Antibody replacements at the surface of a DUF306 protein

The antibody Fv covers a mixed surface on the DUF306 domain-containing protein of Cohaesibacter celericrescens. Its heavy chain (HC) lies against a helical patch of largely aliphatic side chains, while its light chain (LC) spans strands bearing tyrosines and an arginine, together with a mostly polar loop. All structures and effects on binding described here come from computation rather than measurement.

Target: MKLTFAACLLASNFVSGTSQAQSLPPEQIKSILKLTKANWVAYRNYNGQQLVYFTHLESWKCGLTTVQYGLNDQPLNNNWPLAKCDEKQPNQVTKERPYLAFPLGHVKSIKLKLTFIDQTDSEIVEFKAP

Starting Fv: VH: QVQLQQSGPGLVKPSGTLSLTCAVSGASITSGDIWSWVRQSPGRGLEWIGGIYSTGFAFYSPSLKSRVTMSVDQPKNQFSLHLTSVTAADTAVYYCARRDGFIQYWGQGTLVTVSS VL: DIQLTQSPSSLSVSVGDRVTITCRASQAIGDLLAWYQQKPGKAPKLLLYAAGFLESGVPSRFSGSGSGTDFTLTISSLQPEDFATYYCQHYNIYLFFGGGTKVEIK

Numbering is sequential along each chain, not by an antibody scheme. At the start, HC Y53, T55 and F57 in CDR-H2 cover target L24, I32, L35 and T36 between them. LC Y49 and F53 meet target R44, and LC I93 rests against target W60. This design is the first incumbent, and each variant is made from the incumbent of the moment.

1. LC L32W is predicted to impair binding severely. The CDR-L1 leucine sits against target T55 and V93, and with tryptophan there the complex has no reliable pose. The rigid indole may be too large for that space, so leucine stays.

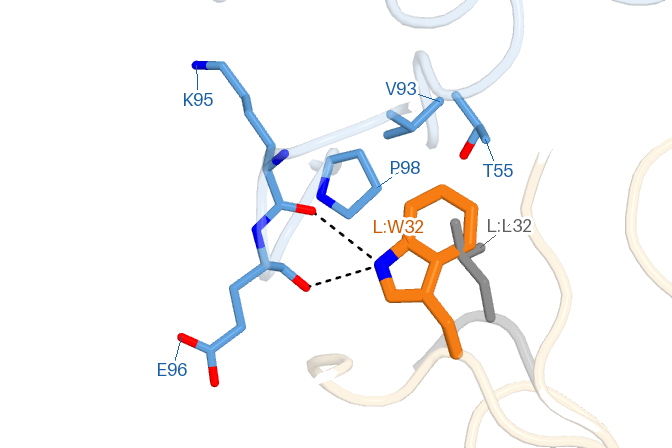
LC L32W near target T55, V93 and P98, with the old side chain gray, the new one orange and target residues blue. Only one of the repeated predictions is pictured each time, with dashes for its possible hydrogen bonds; the description keeps to bonds found in a majority of the models.

2. Together, HC G32T, F59T and Y60S are predicted to impair binding greatly. In the incumbent, HC G32 grazes target L35, T36 and N39, HC Y60 leans on target S19, and HC F59 has no steady partner. The variant adds a branched side chain beside the helical patch and removes two aromatic rings. It cannot be placed with confidence, and no single replacement can take the blame.

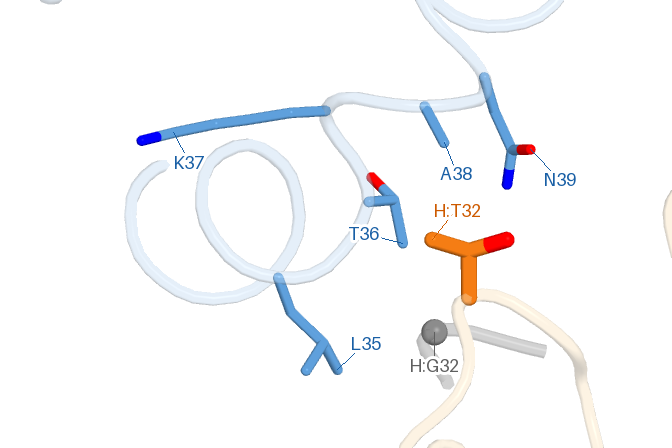
HC G32T, laid onto the earlier pose, beside target L35, T36 and N39.

3. The combination of HC G32S, HC Y60F and LC N92Q is also predicted to impair binding greatly. These chemically modest changes leave no dependable pose. LC N92 hydrogen-bonds to target Q92, and a longer amide could spoil that geometry, but the loss of the glycine or of the tyrosine hydroxyl could matter as much.

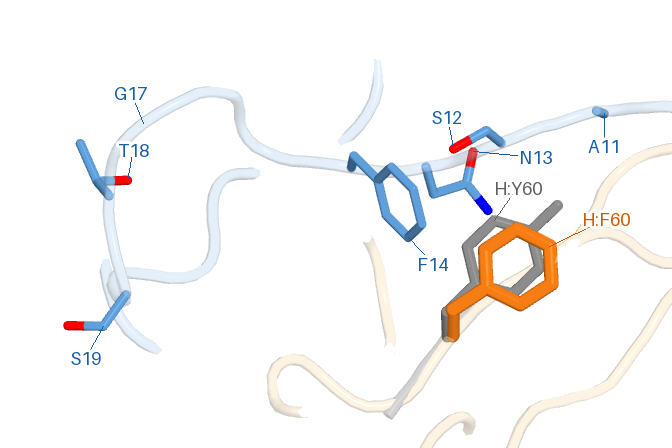
HC Y60F with target F14, G17 and S19.

4. On its own, HC F59L is predicted to impair binding sharply. The phenylalanine makes no lasting contact with the target in the incumbent, yet the leucine variant has no convincing pose. The contacts do not explain this result.

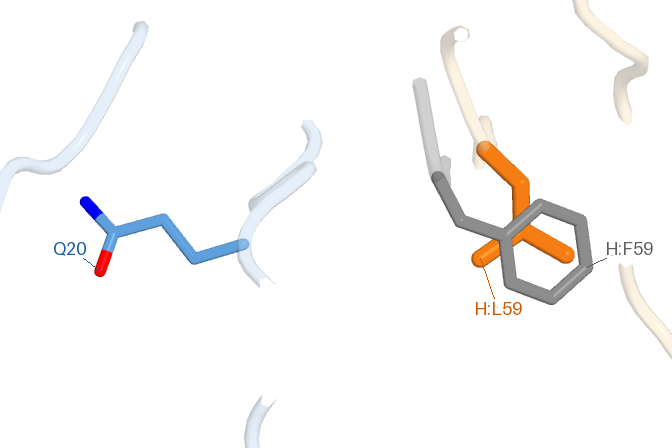
HC F59L near target Q20.

5. HC G32Y is predicted to impair binding by a wide margin. The CDR-H1 glycine only brushes target L35, T36 and N39, and the tyrosine variant finds no settled pose. Tight space or a backbone shape that needs glycine would fit all three side chains tried here, although threonine and serine come with other replacements.

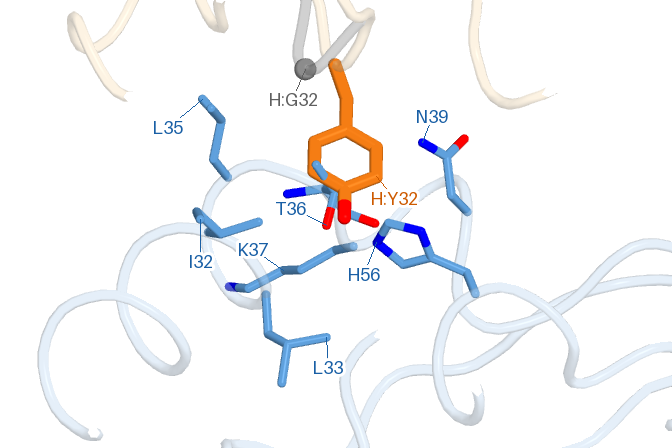
HC G32Y, laid onto the earlier pose, near target L35, T36 and N39.

6. Enlarging a CDR-H2 ring with HC Y53W is predicted to impair binding severely. Tyrosine lies across target I32, L35 and T36, whereas tryptophan leaves the docking uncertain. This patch probably accommodates a single ring better than a fused pair.

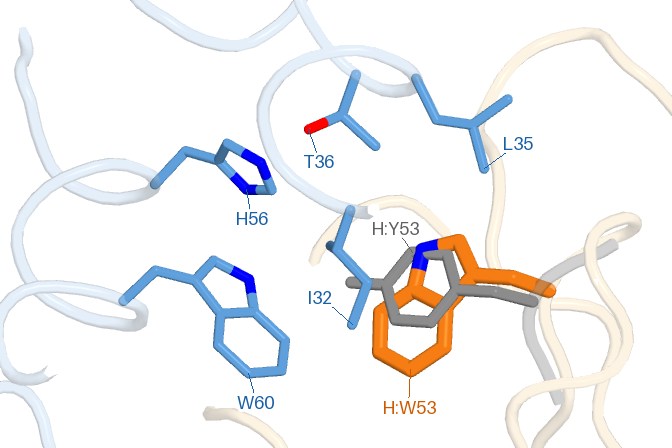
HC Y53W, laid onto the earlier pose, with target I32, L35, T36 and W60.

7. The LC D31L variant is predicted to impair binding greatly. Aspartate hydrogen-bonds to target Y53, which a leucine side chain cannot do, and no reliable pose remains. The lost bond is a plausible cause, though so many different changes upsetting the complex suggests that the starting pose is itself fragile.

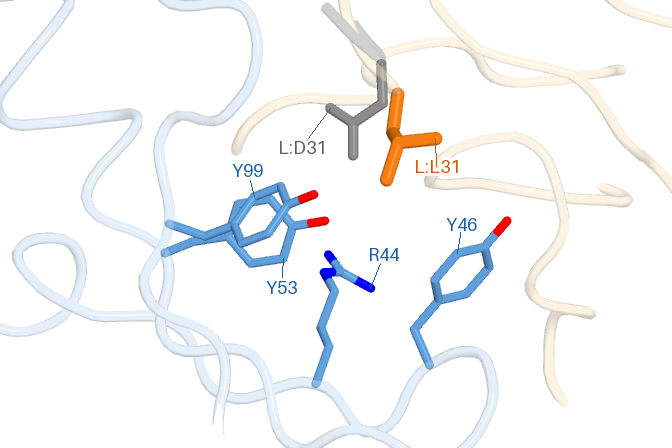
LC D31L beside target R44, Y46 and Y53.

8. HC T55I is predicted to improve binding greatly. Threonine touches only target L35, while isoleucine, in a shifted pose, reaches target S31, I32 and L35. It keeps the beta branch but trades the hydroxyl for more hydrocarbon, which likely suits this nonpolar helix face. The variant becomes the incumbent.

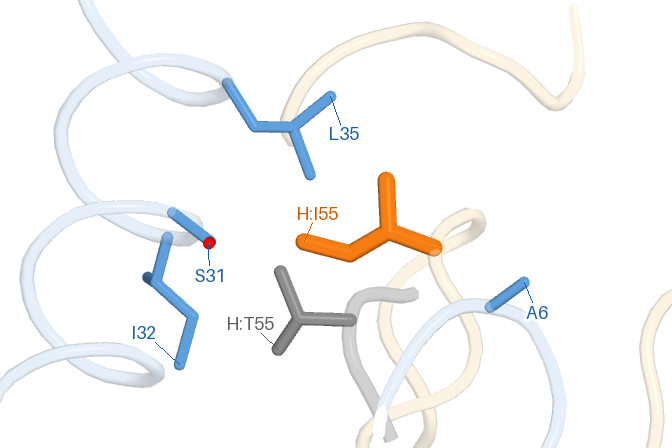
HC T55I with target S31, I32 and L35.

9. Next door, HC G56K is predicted to impair binding strongly. Neither glycine nor lysine holds a steady target contact, but the pose moves, and LC H90 and N92 lose the hydrogen bonds they make to target Q92 in the incumbent. Glycine may support a CDR-H2 turn that helps seat the whole Fv, and it is retained.

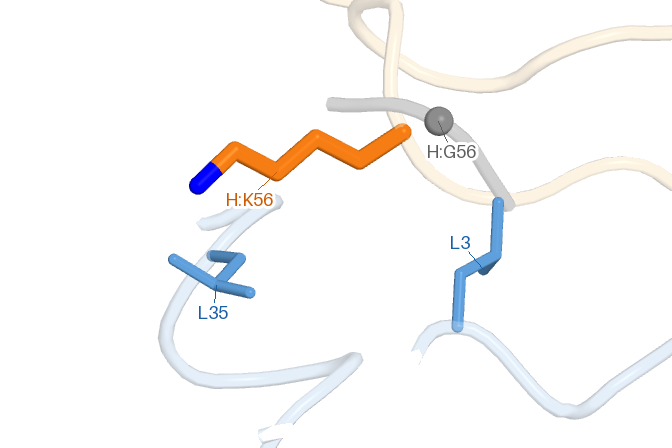
HC G56K near target L3 and L35, with the old binder laid onto the new pose.

10. In CDR-L2, LC G52V is predicted to improve binding. Glycine scarcely reaches target Y46, whereas valine packs against it. A compact nonpolar side chain presumably fills open space beside the ring, and it is carried forward with HC T55I.

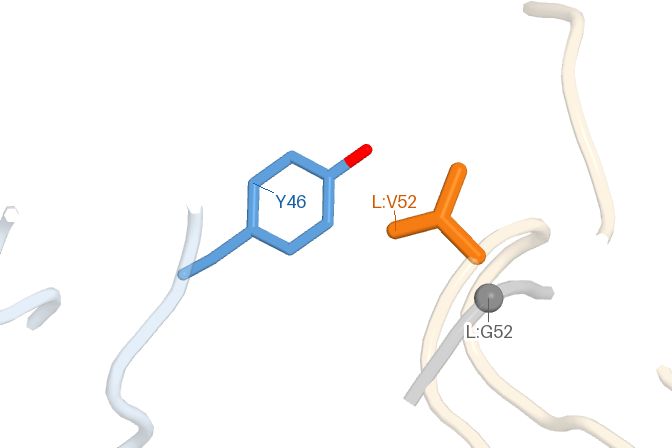
LC G52V beside target Y46.

11. The set of HC F57I, HC F102W and LC L32Q is predicted to improve binding. HC I57 keeps the phenylalanine's contacts with target Q28 and I32, and HC W102 gains a glancing touch on target R44 where the old ring had no steady partner. LC Q32 stays against target V93 but gives up target T55. The pose also shifts, and the gain cannot be assigned to one replacement. All three enter the incumbent.

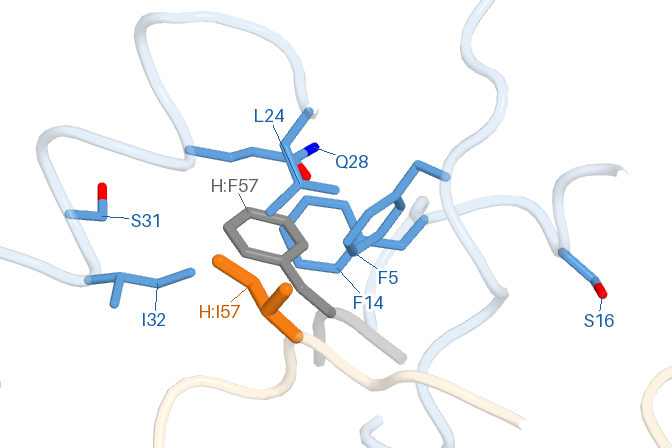
HC F57I with target L24, Q28, S31 and I32.

12. LC G30S is predicted to leave binding about the same. Glycine skims target V93, K95 and E96, while serine packs against V93 and hydrogen-bonds to the K95 backbone. The new bond may only repay the cost of removing water from the polar groups. The incumbent stands.

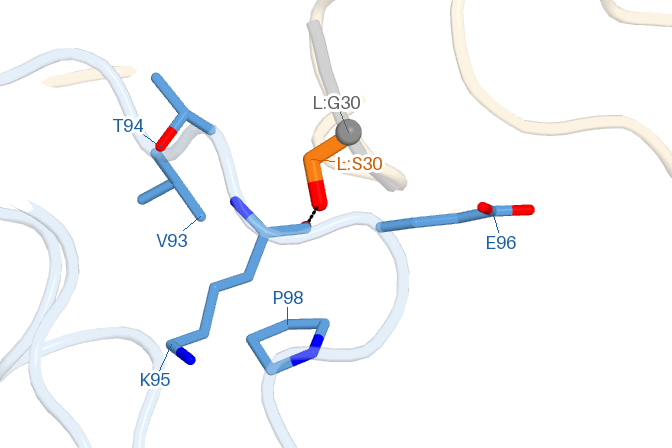
LC G30S beside target V93, K95 and E96.

13. Shortening a CDR-L3 side chain with LC I93V makes little predicted difference to binding. The pose shifts, but valine meets target W60 and N91 just as isoleucine does. The extra carbon appears dispensable, though the incumbent keeps isoleucine.

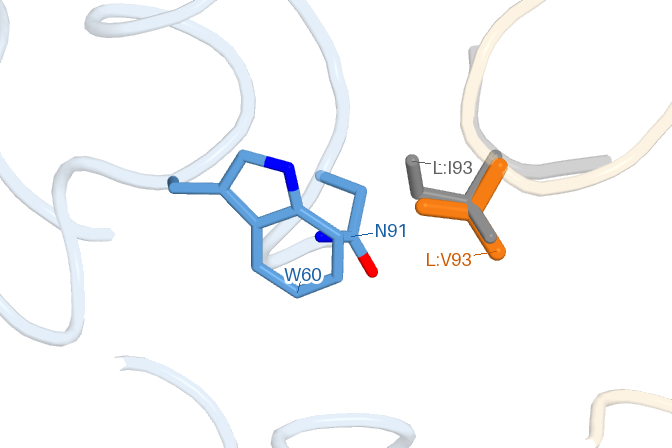
LC I93V with target W60 and N91.

14. With HC T30S, HC D33A and LC I93V combined, predicted binding is essentially unchanged. Despite a shift in pose, HC S30 grazes target L35 as threonine does, HC position 33 still lacks a steady partner, and LC V93 retains target W60 and N91. The preserved contacts fit the neutral outcome, and none of these replacements is kept.

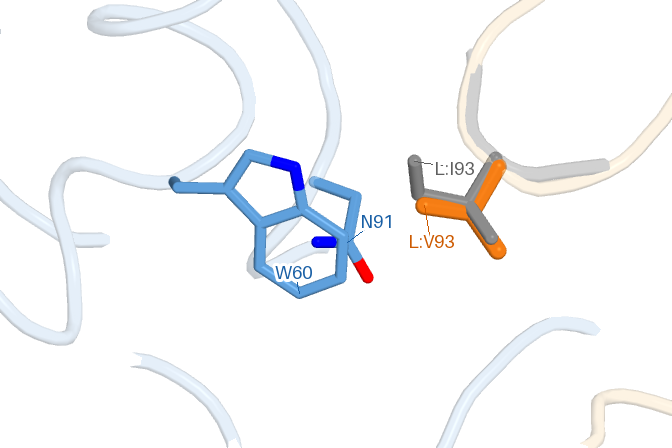
LC I93V in the combined variant, beside target W60 and N91.

15. LC L95T is predicted to have little effect on binding. The pose moves, but neither leucine nor threonine engages the target consistently, which may be why the added polarity is tolerated. The incumbent is unchanged.

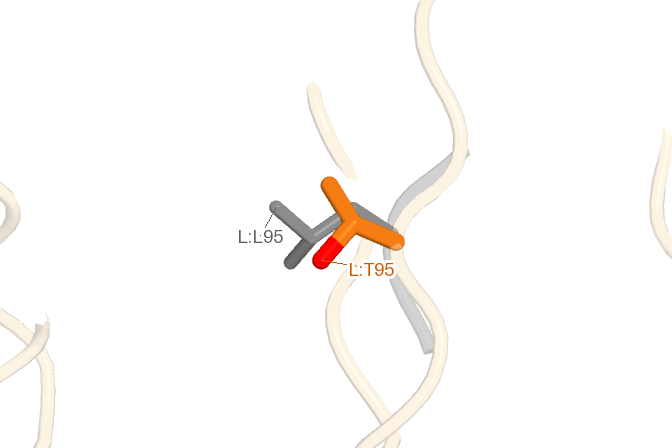
LC L95T, with no target residue close enough to be drawn.

The best design is variant 11, carrying HC T55I, F57I and F102W with LC L32Q and G52V. It is predicted to bind far better than the starting Fv, and its interface is modelled with confidence.

Final Fv: VH: QVQLQQSGPGLVKPSGTLSLTCAVSGASITSGDIWSWVRQSPGRGLEWIGGIYSIGIAFYSPSLKSRVTMSVDQPKNQFSLHLTSVTAADTAVYYCARRDGWIQYWGQGTLVTVSS VL: DIQLTQSPSSLSVSVGDRVTITCRASQAIGDQLAWYQQKPGKAPKLLLYAAVFLESGVPSRFSGSGSGTDFTLTISSLQPEDFATYYCQHYNIYLFFGGGTKVEIK

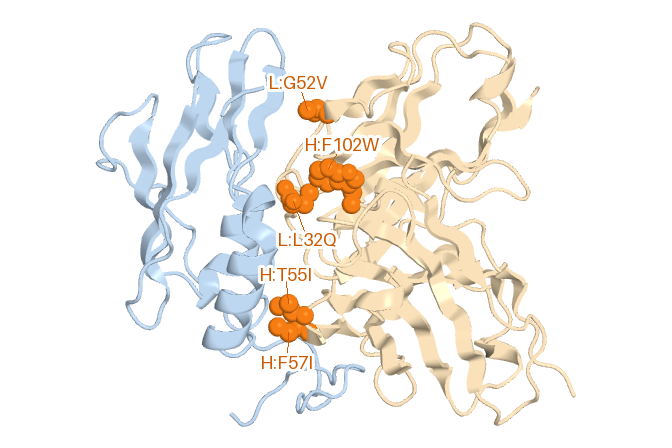
The final complex, with the target pale blue, the binder pale orange and side chains that differ from the start as orange spheres.

On the helical patch, the predictions favor a nonpolar CDR-H2 surface of moderate bulk. HC Y53 covers target I32, L35, T36 and W60, while HC I55 and I57 converge on target I32. Isoleucine at HC 55 has the strongest support from a single replacement. HC F59, initially without a partner, now meets target L24 and W60, and either isoleucine or valine at LC 93 serves against that same tryptophan.

On the strands, the models favor a small hydrophobic side chain at LC 52 against target Y46, alongside the rings of LC Y49 on target R44 and LC F53 on target R44, Y46 and Y53. The target loop takes polar partners: LC H90 and N92 hydrogen-bond to target Q92, LC Q27 to target Q89, and LC S67 to target E96. A further hydrogen bond from LC 30 brings no clear predicted gain.

The predictions argue for keeping glycine at HC 32 and 56, and for avoiding tryptophan at HC 53 or LC 32 and leucine at HC 59 or LC 31. Except for HC 56, those cautions come from the starting pose and are untested in the final one.